Editing a nanobody against a bacterial ABC transporter ATP-binding protein

The target was a bacterial ABC transporter ATP-binding protein, the kind of subunit that powers transport by hydrolysing ATP. Its site spanned helices, a strand and loops, mixing hydrophobic and charged side chains.

Target sequence: MLAVRDLTTAYGLGAVIHGVSIDVEAGEVVCLLGRNGAGKSTTLRSIMGLTPPRSGRVEFMGRDITGRRPFEVARLGIGYIPDDRRIFADLTVEENLKIVRHVTRRDGRWTIERVYRLFPVLTELRLKHGSALSGGEQKMLAIGRALMGNPRLLILDEPSEGLSPLMVKTLIEAILQIQGEGITLLVADQNVKFARRVGGRGYIMEEGHIRHSGRLEELWAHEEVIRRYLAV

Starting nanobody: QLQLVESGGGLVQPGGSLRLSCEASGSNSDLVQEAWYRQAPGKQRELVAWIIGGIFKSYADSVKGRFTISRDNAKNTVYLQMNSLRPEDTAIYYCAANEDIYDGEFAHWGKGTPVTVSS

Co-folded model of the target and the binder:
Amino acid sequence: MLAVRDLTTAYGLGAVIHGVSIDVEAGEVVCLLGRNGAGKSTTLRSIMGLTPPRSGRVEFMGRDITGRRPFEVARLGIGYIPDDRRIFADLTVEENLKIVRHVTRRDGRWTIERVYRLFPVLTELRLKHGSALSGGEQKMLAIGRALMGNPRLLILDEPSEGLSPLMVKTLIEAILQIQGEGITLLVADQNVKFARRVGGRGYIMEEGHIRHSGRLEELWAHEEVIRRYLAV
Amino acid sequence: QLQLVESGGGLVQPGGSLRLSCEASGSNSDLVQEAWYRQAPGKQRELVAWIIGGIFKSYADSVKGRFTISRDNAKNTVYLQMNSLRPEDTAIYYCAANEDIYDGEFAHWGKGTPVTVSS
Repeated sequence: MLAVRDLTTAYGLGAVIHGVSIDVEAGEVVCLLGRNGAGKSTTLRSIMGLTPPRSGRVEFMGRDITGRRPFEVARLGIGYIPDDRRIFADLTVEENLKIVRHVTRRDGRWTIERVYRLFPVLTELRLKHGSALSGGEQKMLAIGRALMGNPRLLILDEPSEGLSPLMVKTLIEAILQIQGEGITLLVADQNVKFARRVGGRGYIMEEGHIRHSGRLEELWAHEEVIRRYLAV
Repeated sequence: QLQLVESGGGLVQPGGSLRLSCEASGSNSDLVQEAWYRQAPGKQRELVAWIIGGIFKSYADSVKGRFTISRDNAKNTVYLQMNSLRPEDTAIYYCAANEDIYDGEFAHWGKGTPVTVSS
């Protein structure tokens, strides 16, 4: 599904990620773990073409997408939810949901009604502007918006951050349902408990490098790794 | 660096029409979303019209049925056709644009073109 090979990306003069390699197979939930500043967002943004890499290769379903423009990547079937939620504050919930379908022009079974079934709270908020939503509601809207593009791969950056325990539970249930629909997921987060509930395999980033990879159950067995790379 | 230049503003009588243009230059980036905002003296800037992917259009309630946003992809230009103008439409009109759909805030803004509606 997704293959990232030796990806190096810089902001200005300094490289932020260094030779990052990640594989995500179809139907999988893969977690990219690390503290804030480890290079998670830069990796995801480089895949999406928002921060084109200095070197390396990104392949999606056997196609080289390295450095393609973000809307081209979206049209190929990659949905992206950034860590800041970046919903359109001046549009209603319904308008936010419809945007991605018009840009990606991808047909499929994700409809606005199906998004409302996934996140019933959005139904009650459908005519409100994005600015009127709580952070957790904005996160749900951002996920629903990406689904409206009928993605094959969904990339989520820090989806559990700032959510109440109830909203984290809702998020977990939604991710598992999305995976059950055949969508592949790449989830970047620092919350190991959350990652363990949604993913089976993962990578640990530190200072722009992949330090460990494997099944999350096996990574959990190495408490010293968790303390070293995921502790403040 | 992408630059947005508005034109077509001016003085018009109530009930009249104006067509604003916003031309993008300085980059070969494809714009994915474009909008018109306006700001009257002493008021906050407000969204007037939004076009995404050249197809999806949204309007403020105060201008629905009177204003039309459109895009000419060949000229990299966005238009705002303003009909049945009212004194309350008097404002500086700003063009805004973005190259992607992931940022809910517009990255590029024009300097504005004034529109005055008075008898």

All structures and binding outcomes here were computed, and none was measured. Numbering is sequential along each chain and follows no antibody scheme.

At the start, the binder's CDR1 loop lay against target Arg69, Phe71, Phe88 and Val103. CDR2 covered target Phe88, Leu91 and the helix from Glu95 to His102, while CDR3 reached target residues including Met48, Tyr80, Arg86 and Val100. The framework touched target Asp90.

The first variant was F56Y in CDR2, where phenylalanine rested against target Glu95, Lys98 and His102. The edit did not appreciably alter predicted affinity and was not kept. The tyrosine touched and hydrogen-bonded to target Glu95 alone, and binder Glu105 lost its salt bridge to target Arg86. The new bond may have offset the losses.

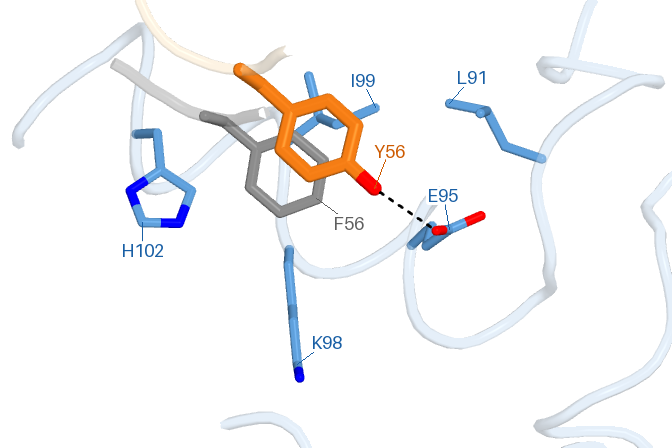
F56Y is shown near target Glu95, Lys98 and His102, with the old side chain gray, the new one orange and target residues blue. Dashes in these pictures mark polar contacts in a single prediction; a bond that most other predictions lack is treated as absent in the text.

S29D+F56Q replaced the same phenylalanine along with CDR1 Ser29, which grazed target Arg69. Against the starting design, the predicted outcome was a wash, and neither edit was retained. Binder Asp29 found no stable partner, Gln56 hydrogen-bonded to target His102, and binder Glu105 again lost its bridge. An aromatic ring at position 56 seemed dispensable, at least in this pairing.

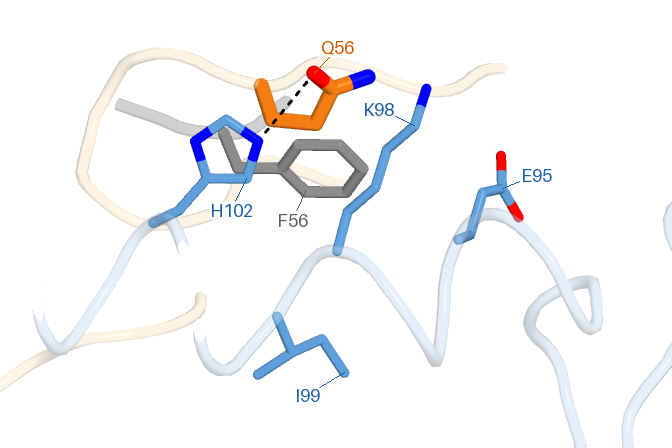
F56Q is shown with target Glu95, Lys98, Ile99 and His102.

F56N+D103W changed that helix-facing phenylalanine together with CDR3 Asp103, which formed a salt bridge with target Arg86. When the pair was tried, modelled binding dropped, and it was set aside. No reliable pose emerged. Trading a complementary charge for a bulky ring may have hurt, but either edit could have been responsible.

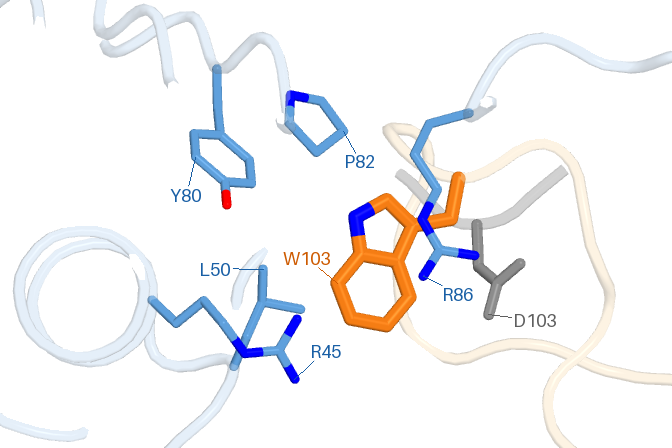
D103W is shown with target Arg45, Tyr80, Pro82 and Arg86.

F56V+D100E combined another replacement of binder Phe56 with a longer acid in place of CDR3 Asp100, which lay against target Leu50 and Pro70. Introducing them lowered predicted binding, so the starting design stayed. The binder's placement was too uncertain for contacts to explain the loss or separate the edits.

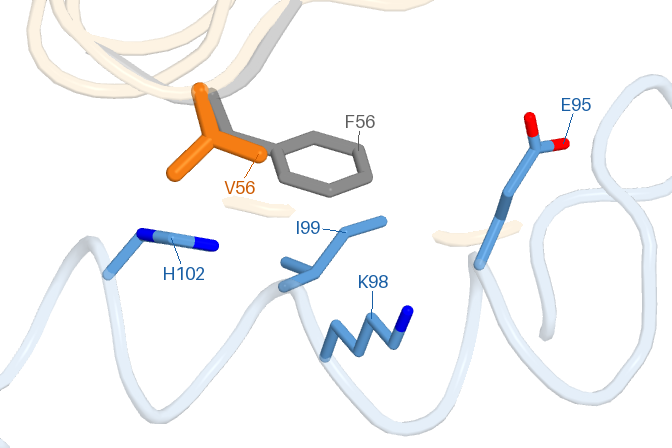
F56V is shown with target Glu95, Lys98, Ile99 and His102, with the variant laid onto the earlier design's pose.

Q33V+S58N altered CDR1 Gln33, which touched target Phe88, and CDR2 Ser58, which hydrogen-bonded to target Glu95. The edits left computed affinity about the same and were not kept. Each replacement took over its predecessor's contact, which probably explained the tolerance. Elsewhere, binder Trp50 replaced Phe56 against target Glu95, binder Phe106 reached target Phe88, and binder Glu105 lost its bridge.

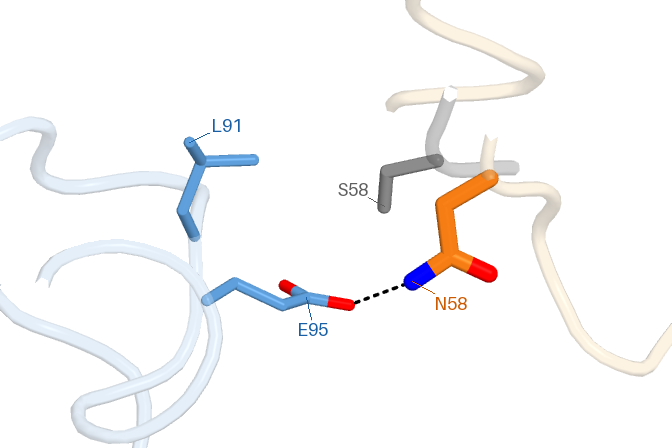
S58N is shown with target Leu91 and Glu95.

E105N put a neutral amide in place of the CDR3 glutamate that paired with target Arg86. Relative to the start, the predicted outcome was a gain, and this became the best design so far. Binder Asn105 only brushed the arginine. However, binder Tyr102 gained contacts with target Gly79 and Val100 and a backbone hydrogen bond to target Arg145, while leaving target Pro70. Binder Phe56 also lost touch with target Lys98. With binder Asp103 already serving the arginine, a second acid may have mattered less than letting CDR3 settle differently.

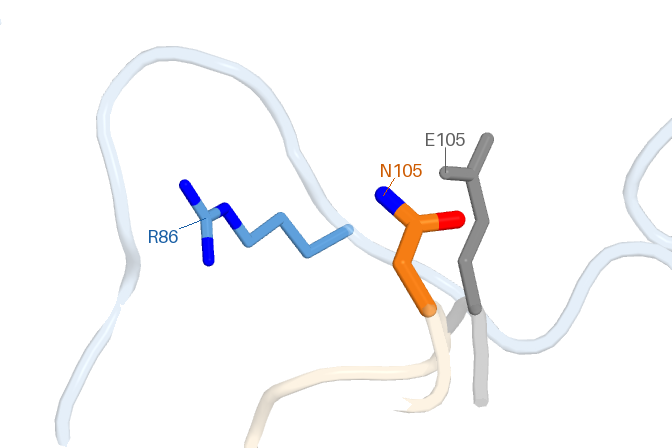
E105N is shown with target Arg86.

D30Y+I101V was made on that background. CDR1 Asp30 by then only skimmed target Arg69, while CDR3 Ile101 sat against target Ala74, Val100 and Val103. With this pair, modelled binding rose, and both edits were carried forward. Binder Tyr30 lay against target Phe71, binder Val101 touched target Ile99, Val100 and Val103, and binder Trp50 also reached that isoleucine. Aromatic pairing, an easier fit for the smaller valine, or both could have helped.

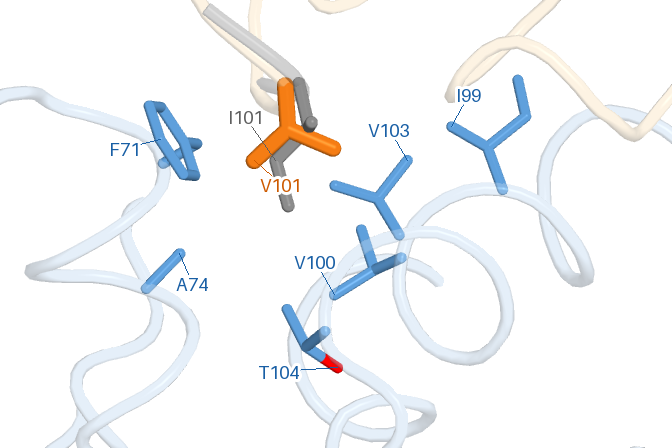
I101V is shown with target Ala74, Ile99, Val100 and Val103.

G104S added a side chain to a CDR3 glycine whose backbone hydrogen-bonded to the backbone of target Arg86. Introducing it lowered predicted binding sharply, and it was discarded. The serine instead bonded to the backbone of target Ile87 and touched target Phe88. Binder Tyr102 lost its contact with target Ala74 and its hydrogen bond to the backbone of target Ile78. Glycine's small size and flexibility probably allowed a close backbone pairing that positioned the loop.

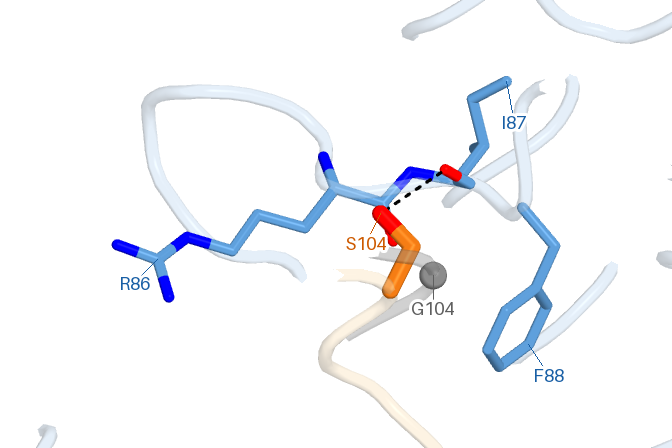
G104S is shown with target Arg86, Ile87 and Phe88.

G104D placed an acid at the same backbone contact with target Arg86. Compared with the best design so far, the predicted outcome was a large loss, and the edit was dropped. No dependable pose was obtained. As with serine, there may have been too little room or backbone freedom, despite the positive charge nearby.

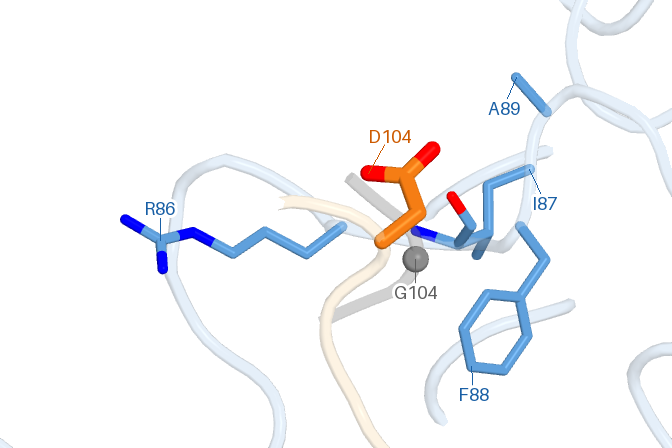
G104D is shown with target Arg86, Ile87, Phe88 and Ala89.

E99Y+G104S paired the serine edit with a change to CDR3 Glu99, which lightly touched target Pro70 and Phe71. When this was tried, modelled binding fell steeply, and neither edit was kept. The pose was unresolved. G104S alone had been enough for such a fall, so the tyrosine evidently offered no rescue, though its own effect remained unknown.

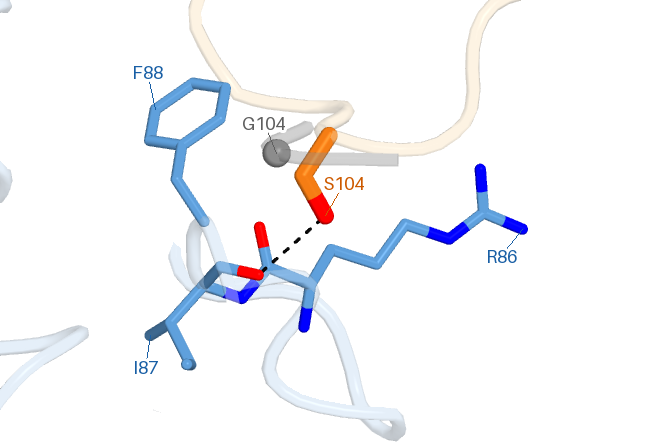
G104S, from E99Y+G104S, is shown with target Arg86, Ile87 and Phe88.

Q33D shortened and charged the CDR1 glutamine that leaned on target Phe88. Introducing it greatly lowered predicted binding, and the glutamine stayed. There was no trustworthy pose to inspect. Since glutamine and, in a paired edit, valine had both been accommodated, the likely cost was burying a negative charge beside a hydrophobic ring.

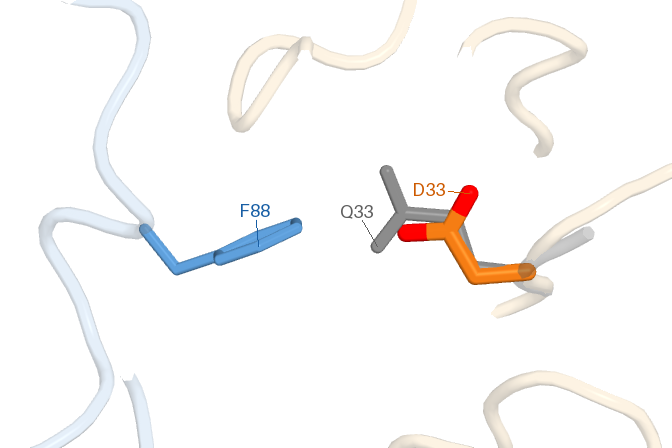
Q33D is shown with target Phe88.

S29A+W50L changed binder Ser29, in marginal contact with target Arg69, and CDR2 Trp50, which covered target Phe88, Leu91 and Ile99. The edits increased predicted affinity, and both joined the best design so far. Binder Ala29 made no lasting contact, while binder Leu50 held target Phe88 and Leu91. Binder Phe56, Asn105 and Phe106 gained packing against target Ile99, Arg86 and Phe88, respectively. A smaller hydrophobic residue may have let the surfaces close together, although neither edit was tested alone.

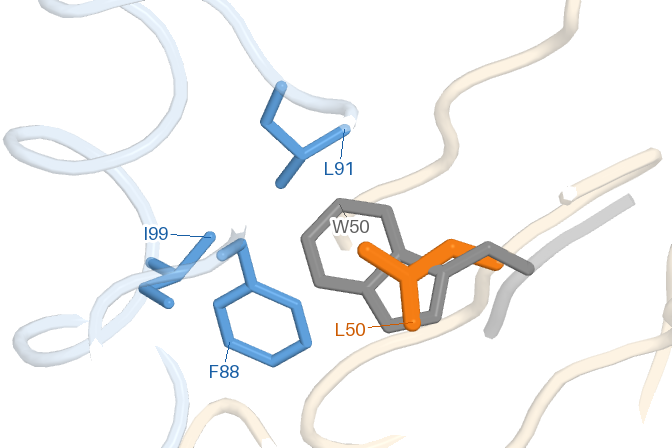
W50L is shown with target Phe88, Leu91 and Ile99.

G53L+D103S replaced CDR2 Gly53, just within reach of target His102, Val103 and Arg105, and binder Asp103, still salt-bridged to target Arg86. Against the best design so far, the computed outcome was a large loss, and the pair was discarded. Binder Leu53 met target Val103, but binder Ser103 made only glancing contacts. CDR2 also lost its hold on target Leu91 and Glu95. The missing salt bridge, displacement of CDR2 by the added leucine, or both could have been responsible.

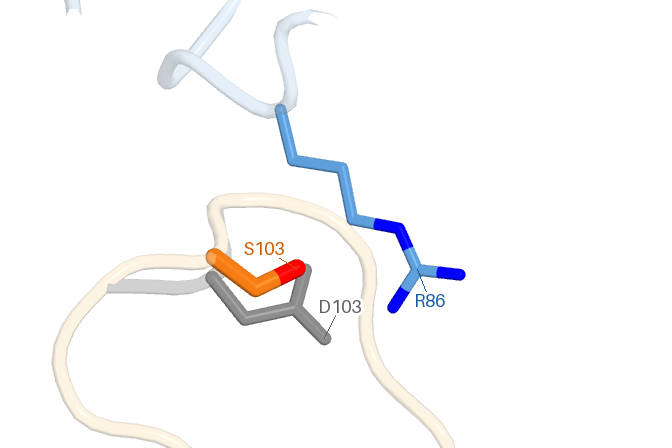
D103S is shown with target Arg86.

V32Y enlarged the CDR1 valine nestled against target Phe71 and Val103. When it was tried, modelled binding dropped, so valine remained. The tyrosine kept both contacts and hydrogen-bonded to target Arg75, while binder Val101 reached target Phe71. These added contacts did not explain the loss, though crowding was possible.

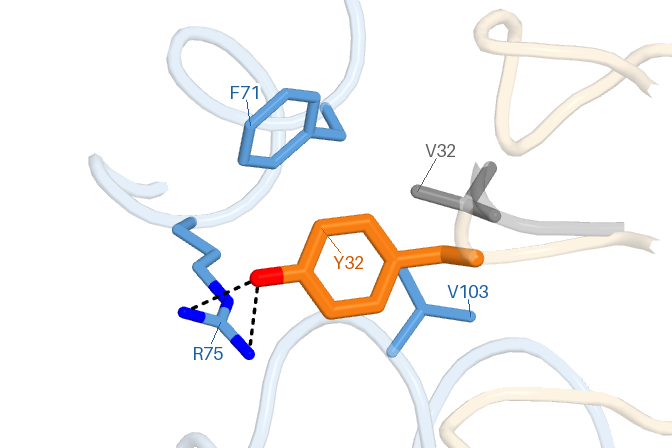
V32Y is shown with target Phe71, Arg75 and Val103.

I52L moved the branch point of the CDR2 side chain resting on target Ile99. Introducing it lowered predicted binding, and it was not kept. Leucine preserved that contact and binder Val101 reached target Phe71, but binder Phe56 drew away from target Glu95. Isoleucine's shape may have supported the loop better.

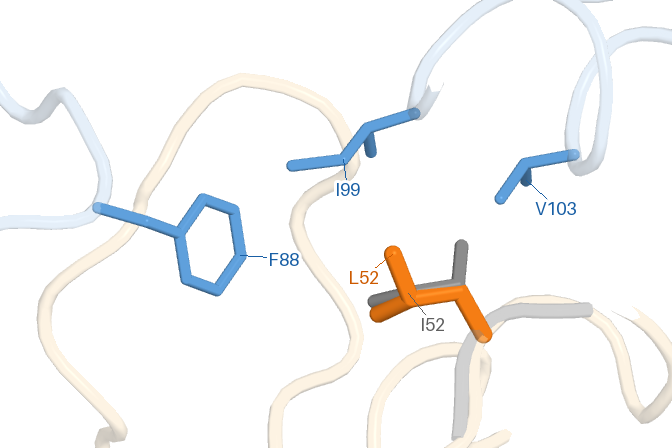
I52L is shown with target Phe88, Ile99 and Val103.

The best design overall carried S29A+D30Y+W50L+I101V+E105N. It was predicted to bind far better than the start, with moderate confidence in its modelled interface.

Final nanobody: QLQLVESGGGLVQPGGSLRLSCEASGSNAYLVQEAWYRQAPGKQRELVALIIGGIFKSYADSVKGRFTISRDNAKNTVYLQMNSLRPEDTAIYYCAANEDVYDGNFAHWGKGTPVTVSS

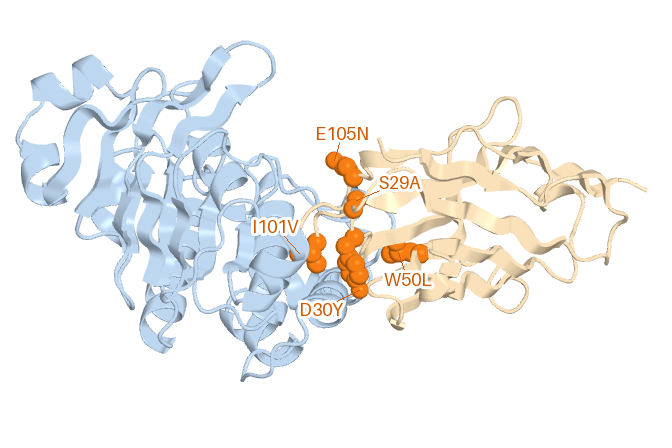
The whole final complex is shown with the target pale blue, the binder pale orange and side chains that differ from the start as orange spheres.

Against this target, the predictions favored a closely seated CDR3. Binder Tyr102 lay among target Met48, Ala74, Tyr80 and Val100, although it was never varied. Beside it, binder Asp103 supplied an acid for target Arg86, and binder Gly104 paired with that arginine's backbone. Neutral asparagine was preferred to a second acid at binder position 105.

Around that loop, the favored design had an aromatic residue at binder position 30 facing target Phe71, and compact hydrophobic residues, binder Val32, Leu50, Ile52 and Val101, covering target Phe88, Leu91, Ile99, Val100 and Val103. The evidence for binder positions 30, 50, 101 and 103 came only from paired edits. Binder positions 56 and 58 accepted some hydrogen-bonding alternatives without a gain. The predictions argued against a side chain at binder position 104, an acid at 33, a large ring at 32 and altered branching at 52, and, less directly, against giving up the acid at 103.